# Mutating a minibinder against an Archangiaceae serine/threonine protein kinase

The target is a serine/threonine protein kinase from Archangiaceae, or possibly one domain of it.

Target sequence: MAIETESGVTLPFERFWDWILDHTNCLLSVGTEESWLYDAEALHWVLFSEDNGTPVVQLIMGKRLVGEMVLDTTDLMHVQVLADPENVDRGYFLFKVLGGTKSAPRVRYTFQLTHGLENMPTQHVAGLKH

Starting binder: NVDPYGNYPGVEFREGVPVEEIRREDDFVVIRFPRSPALHAIDVAGNVTISIVETEAMLRDRLRRHRERRRRELAQ

Backbone model:
Amino acid sequence: MAIETESGVTLPFERFWDWILDHTNCLLSVGTEESWLYDAEALHWVLFSEDNGTPVVQLIMGKRLVGEMVLDTTDLMHVQVLADPENVDRGYFLFKVLGGTKSAPRVRYTFQLTHGLENMPTQHVAGLKH
Amino acid sequence: NVDPYGNYPGVEFREGVPVEEIRREDDFVVIRFPRSPALHAIDVAGNVTISIVETEAMLRDRLRRHRERRRRELAQ
């Protein structure tokens, strides 16, 4: 029996982070419940890890830092990848960074991308039920 | 004066949530919203740069790095 409600893929945050560093051109937005960074005209993404390992997401205009989100990676569990339900026809994906505890997991950050992982078709999320 | 509901290209805040805390820290204005630990440091002297962090310790580290970067750039 197929379990279609688990259509996405999960991966450790470290593997997601290594992957996204090579796929920043696909990044549309990164955010929390309160605030987010989003791609806009004349802006470009710069993602890196600080010397202490802290992941940083930046938006740059020319050489000027416009905005940044510094991730708190304590208590992270994994990253869940799923088709963006608000943009299924565009092939967008959400990479939800989960933290908290096993009994009370919560989404810490959401990355929105124009593509999923390499093994997931960008135009077909056929495993998802309507 | 910094308006948390202002238009910041590339940065957006959740609408309709009043600011719970606002304070000045040197060249930065720090804003926090209710029910969230997220701190938003806005560099008003640096032509409005916004850093979003989760803790006071991360905030202090981020501000220190920004000051160091500025000093290195001015020394060139």

Nothing here has been measured: all structures and effects on binding are computed predictions.

## Asn47Asp/Thr49Arg/Ser51Lys

The starting binder is the first template. On its fifth strand, Asn47 rests against target Arg64, while Thr49 and Ser51 hydrogen-bond to the target's Leu65 backbone and Glu68, respectively. When the three mutations are modeled, the complex is greatly destabilized. No reliable pose emerges, and the blame cannot be assigned to any one of them.

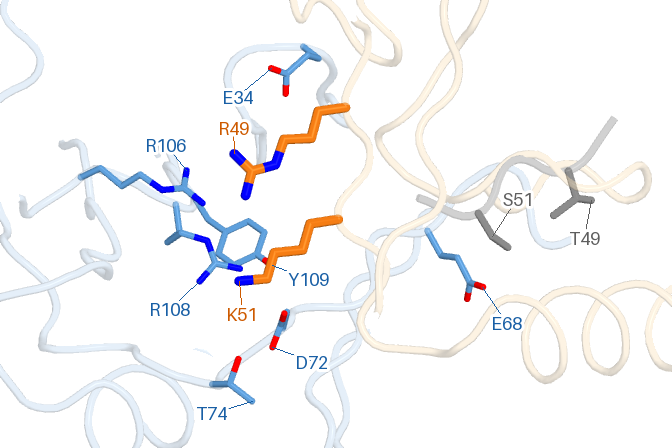
Thr49Arg/Ser51Lys overlaid on the template's pose, with old side chains gray, new ones orange, and target residues, including Glu68 and Arg106, blue. Here and below, any dashes link polar atoms that lie close in one sampled model; the discussion ignores those that don't recur across predictions.

## Ser51Asn

Binder Ser51, which both touches and hydrogen-bonds to target Glu68, now changes alone. Ser51Asn weakens predicted binding. Asparagine only grazes Glu68, and the bond from binder Thr49 to the target backbone also disappears. Polarity alone seems insufficient; the donor probably needs the right geometry.

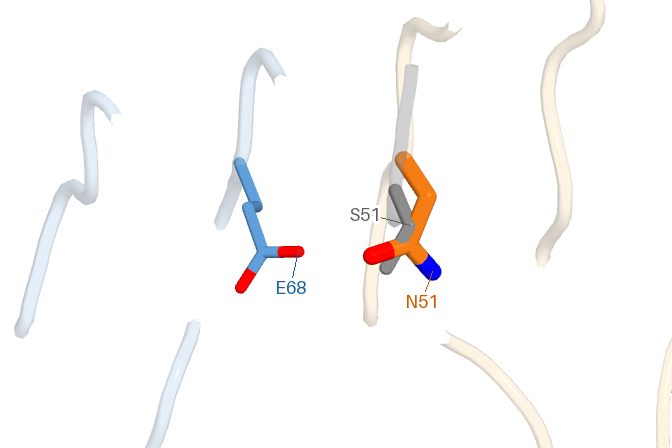
Ser51Asn beside target Glu68.

## Glu54Ser

Glu54, in the loop after the binder's fifth strand, lies against target Asp72 and Tyr109. By prediction, Glu54Ser is a non-event for binding. Serine still touches Asp72 and hydrogen-bonds to Tyr109. Removing an acid from beside another acid brings no evident benefit, and the template stands.

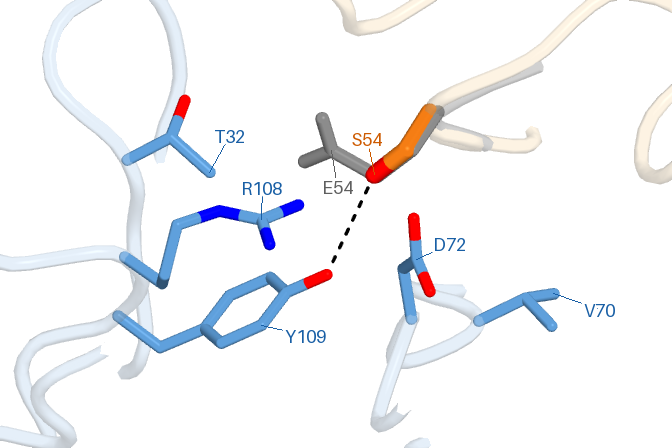
Glu54Ser with target Asp72, Arg108 and Tyr109.

## Gly10Ile

The binder's loop residue Gly10 makes a backbone hydrogen bond with target Tyr38. Predicted binding after Gly10Ile remains comparable. Isoleucine preserves the bond and reaches a hydrophobic patch of target Leu43, Leu59 and Val66. The contacts do not explain why this extra packing earns nothing, and the mutation is not kept.

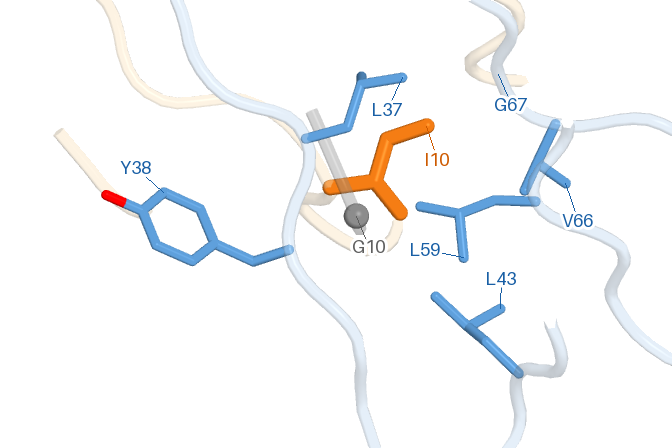
Gly10Ile among target Tyr38, Leu43, Leu59 and Val66.

## Glu12Arg/Glu54Ser/Leu63Ile

Glu12, on the binder's first strand, pairs with the backbone of target Trp36 and leans on that residue and Tyr38. Binder Glu54 touches target Asp72 and Tyr109, while Leu63, in the binder's helix, has no steady partner. This design shows a gain in predicted affinity and becomes the template.

Arg12 retains the backbone bond and the Tyr38 contact, Ser54 again bonds to Tyr109, and Ile63 stays off the interface. Shedding negative charge may suit this acid-rich target, but Glu54Ser alone is neutral, and no single mutation can be credited.

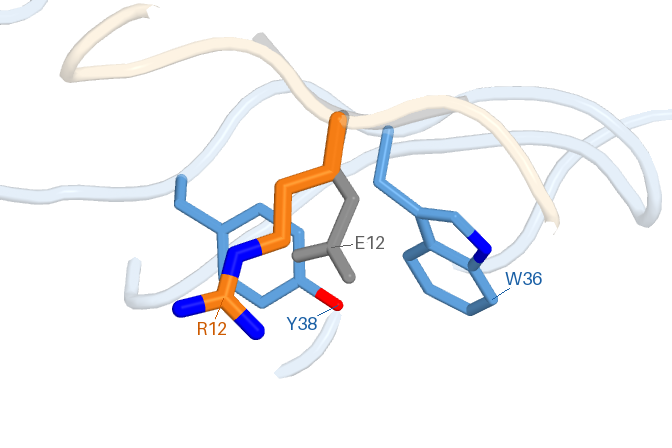
Glu12Arg beside target Trp36 and Tyr38.

## His40Phe

His40, on the binder's fourth strand, hydrogen-bonds to target Ser35. When His40Phe is modeled, the complex is stabilized, and the mutation joins the template.

Phenylalanine makes no lasting target contact. Instead, the binder's hold on target Glu34 rearranges, with Val17 and Arg35 gaining contacts as Phe33 and Ser36 lose packing. The benefit is probably indirect, perhaps through better packing within the binder.

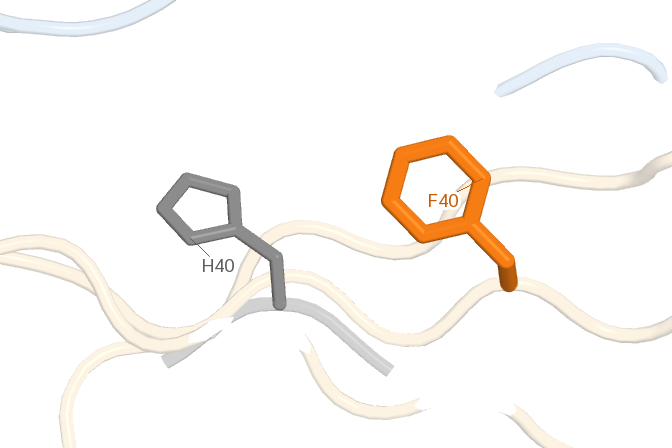
His40Phe, with the earlier binder overlaid on the new pose and no target residue near enough to draw.

## Ile50Ser

Ile50, on the binder's fifth strand, forms backbone hydrogen bonds with target Val66 and Glu68. Ile50Ser sharply weakens predicted binding. Those bonds survive, but binder Pro9 leaves target Met61, and binder Arg35 and Ser36 lose bonds to target Glu34. The hydrophobic, strand-favoring isoleucine may support the fold that presents these distant contacts.

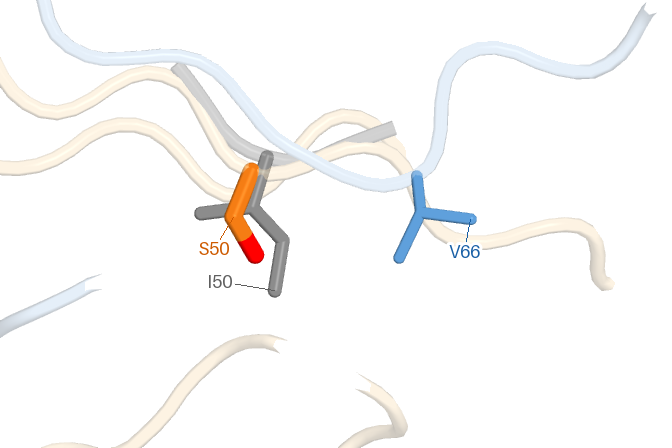
Ile50Ser beside target Val66.

## Pro37Arg

Pro37, on the binder's fourth strand, has no persistent contact with the target. As modeled, Pro37Arg is a gain for binding, and it is carried forward.

Arginine finds no steady partner either, and some contacts elsewhere lapse, so the interface does not explain the result. Relieving a strand of proline, or adding positive charge opposite an acidic target, could contribute.

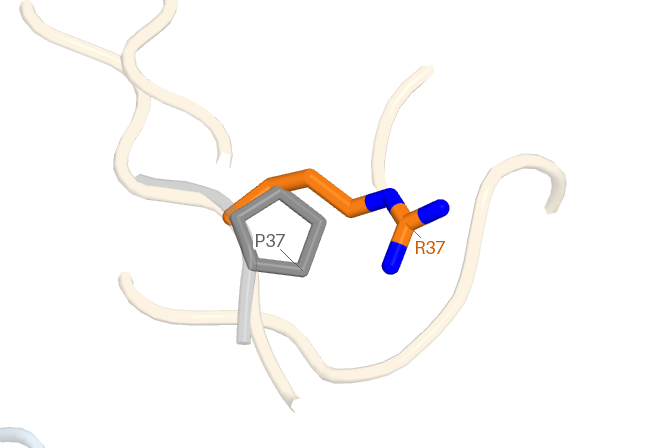
Pro37Arg, with no target residue near enough to draw.

## Ile52Leu

Ile52, on the binder's fifth strand, pairs with the backbone of target Glu68 and Val70 and nestles against Met69. Computed binding after Ile52Leu remains comparable, leaving the template unchanged. Leucine keeps these interactions and also touches target Ser35, suggesting some latitude in the shape of an aliphatic side chain here.

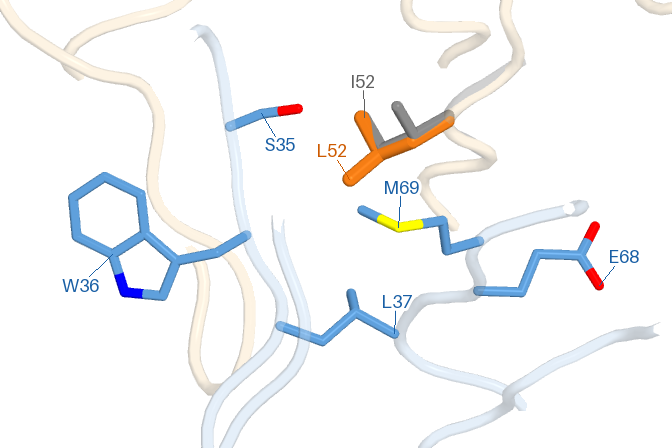
Ile52Leu with target Ser35, Glu68 and Met69.

## Arg14Val/Ile52Pro/Arg60Glu

The binder's loop residue Arg14 bonds to the target backbone at Glu33 and Glu34 and lies against Trp36. Binder Ile52 pairs with the target strand, while Arg60, in the binder's helix, lacks a steady partner. The design suffers a large loss of predicted affinity, with no dependable pose. Proline lacks the amide hydrogen used in strand pairing, making it a plausible culprit, though its effect is not isolated.

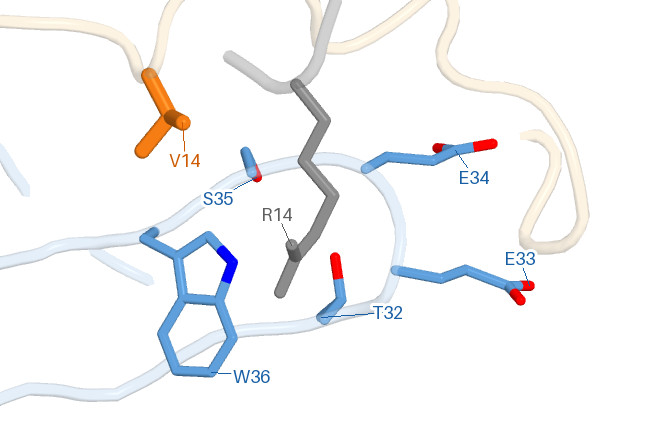
Arg14Val overlaid on the template's pose near target Glu33, Glu34 and Trp36.

## Arg12Glu/Arg35His/Ser51His

Binder Arg12 contacts target Trp36 and Tyr38, and binder Ser51 bonds to target Glu68. Arg35, in a binder loop, forms a salt bridge with target Glu33 but sits near the target's like-charged Arg106. When these mutations are modeled, the stability of the complex is essentially unaffected, and the template stays.

Glu12 and His51 preserve their predecessors' contacts. His35 exchanges the salt bridge for a hydrogen bond to Arg106, so lost attraction and relieved repulsion may cancel.

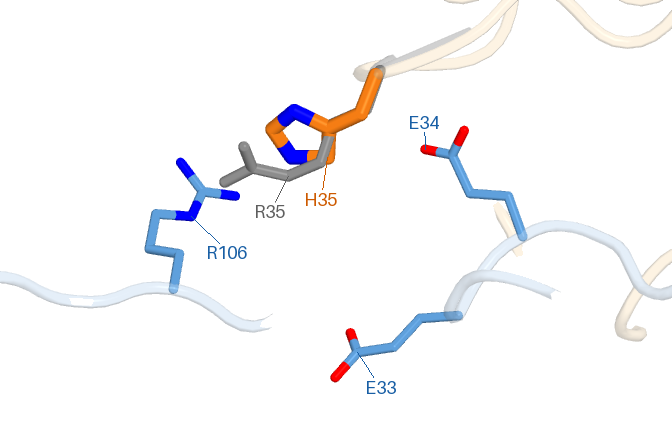
Arg35His with target Glu33, Glu34 and Arg106.

## Ser36Glu/Asn47Gln/Ile52Val

Ser36, on the binder's fourth strand, hydrogen-bonds to target Glu34, while binder Asn47 and Ile52 touch target Arg64 and Met69, respectively. The mutations leave predicted binding about as it is and are not adopted. Gln47 and Val52 keep the same partners. Glu36 gains bonds to target Thr32 and Ser35, possibly offset by repulsion from Glu34.

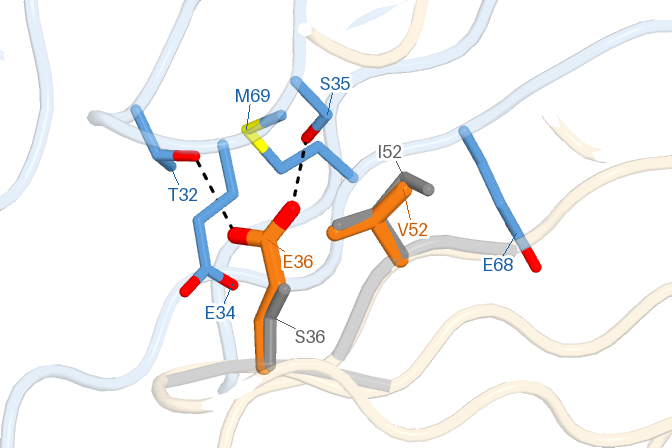
Ser36Glu/Ile52Val with target Thr32, Glu34, Ser35 and Met69.

## Arg35His/Ile52Lys/Arg62Tyr

Binder Arg35 pairs with target Glu33, and binder Ile52 rests on target Met69. From the binder's helix, Arg62 forms salt bridges with target Glu50 and Glu68. By prediction, this combination is a severe loss for binding, and the binder cannot be placed with confidence. Since His35 is tolerated in another design, suspicion falls on the charge at hydrophobic position 52, the removal of Arg62's salt bridges, or both.

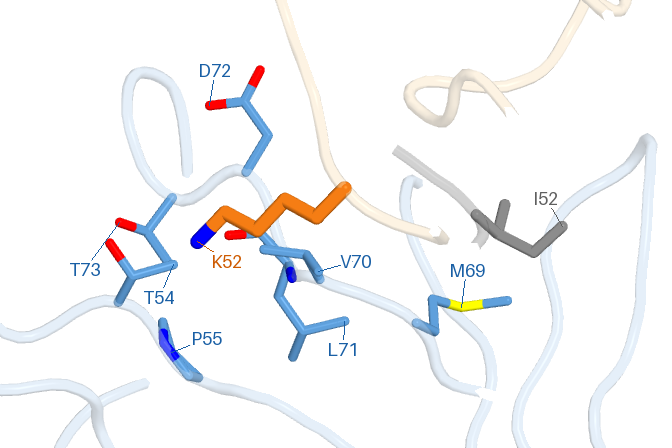
Ile52Lys overlaid on the template's pose near target Met69, Val70 and Asp72.

## Arg12Glu/Arg14Pro/Arg35His

These three binder arginines contact the target stretch from Glu33 to Tyr38, with Arg14 bonding to its backbone. Predicted binding after the mutations deteriorates. Glu12 holds its contacts, but Pro14 merely touches target Glu34, and His35 disengages. Glu12 and His35 also occur together in a neutral design, so the loss of Arg14's hydrogen bonds is the likeliest cause.

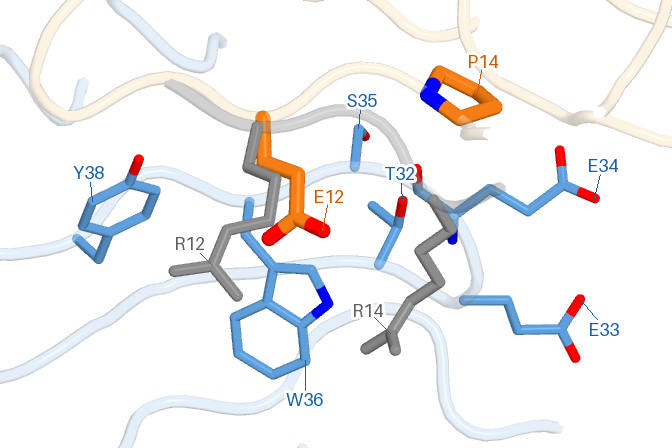
Arg12Glu/Arg14Pro with target Glu33, Glu34, Trp36 and Tyr38.

## Ser51Pro

Binder Ser51 bonds to target Glu68 from between two residues that pair with the target backbone. Ser51Pro brings a large loss of predicted affinity. Proline still touches Glu68 but cannot donate a hydrogen bond, and its ring probably strains the strand as well, which would explain why it fares worse than asparagine.

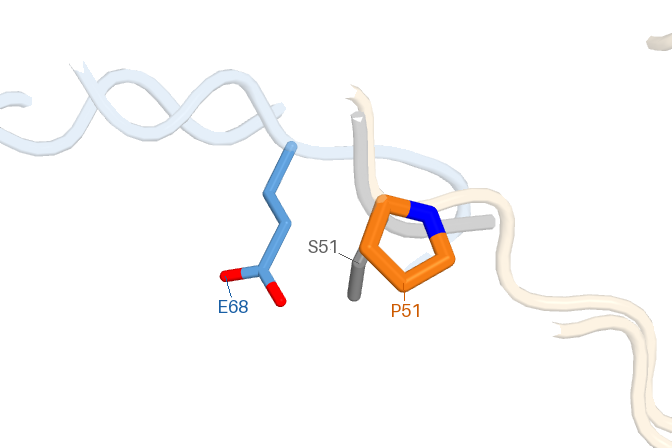
Ser51Pro beside target Glu68.

## Arg12Asp

Binder Arg12 pairs with the backbone of target Trp36 and touches Tyr38. When Arg12Asp is modeled, the complex is about as stable as before, and the template is retained. Both interactions survive the charge reversal, suggesting that the backbone matters more here than the charge. This cautions against crediting Arg12 alone for the earlier gain.

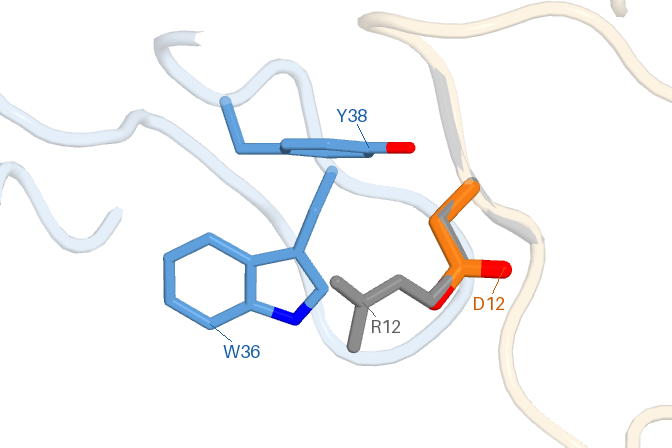
Arg12Asp beside target Trp36 and Tyr38.

## Arg14Tyr/Ile50His/Val53Phe

Binder Arg14 holds the target loop at Glu33 and Glu34. On the binder's fifth strand, Ile50 pairs with target Val66 and Glu68, and Val53 touches target Val70. Together the mutations greatly weaken predicted binding, leaving no trustworthy pose. Three new rings may crowd the fold or interface, but their effects cannot be separated.

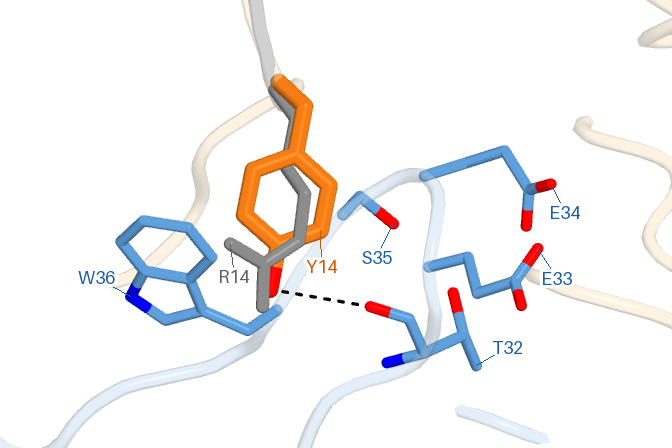
Arg14Tyr overlaid on the template's pose near target Glu33, Glu34 and Trp36.

## Ile52Arg

Binder Ile52, bonded to target Glu68 and Val70 and packed against Met69, changes alone. As modeled, Ile52Arg is a heavy loss for binding. The binder shifts, and arginine touches target Thr32, giving up Met69 and the Glu68 backbone bond. A long, charged side chain apparently cannot fill a site that accepts isoleucine, leucine or valine.

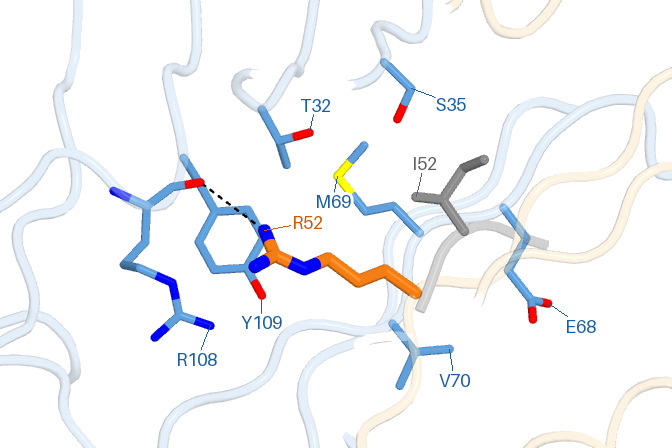
Ile52Arg with target Thr32, Glu68, Met69 and Val70.

## What the target asks of a binder

The best design carries Glu12Arg/Pro37Arg/His40Phe/Glu54Ser/Leu63Ile. It has a confidently modeled interface and is predicted to bind far better than the starting binder.

Final binder: NVDPYGNYPGVRFREGVPVEEIRREDDFVVIRFPRSRALFAIDVAGNVTISIVSTEAMLRDRIRRHRERRRRELAQ

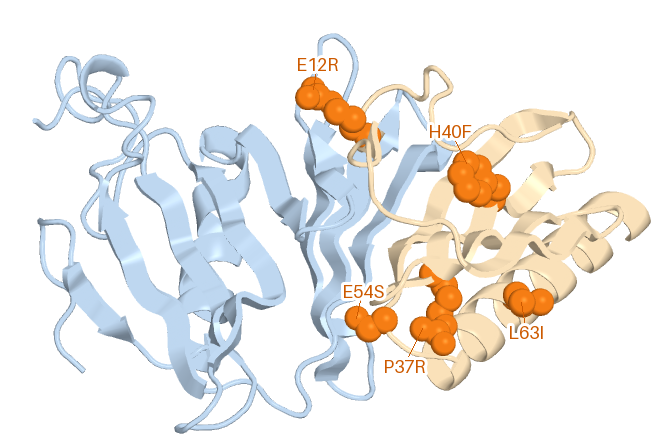
The final complex, with the target pale blue, the binder pale orange, and side chains that differ from the start as orange spheres.

The predictions favor a binder that pairs its backbone with two target segments. Binder positions 10, 12 and 14 meet target Tyr38, Trp36 and Glu34, while positions 50 and 52 meet target Val66, Glu68 and Val70. The preferred binder side chains are isoleucine at 50, an aliphatic residue at 52 against target Met69, and a well-placed donor at 51, serine or histidine, for target Glu68. Arginines at 14 and 62 engage acidic parts of the target and appear worth keeping, although neither is mutated alone.

Binder position 12 accepts either charge, and position 54 accepts glutamate or serine. Arg37 and Phe40 improve predicted binding without steady target contacts, whereas added packing at position 10 does not. The predictions disfavor serine at 50, asparagine or proline at 51, and positive charge at 52, and probably also proline at 14 or 52, where the binder's backbone bonds to the target.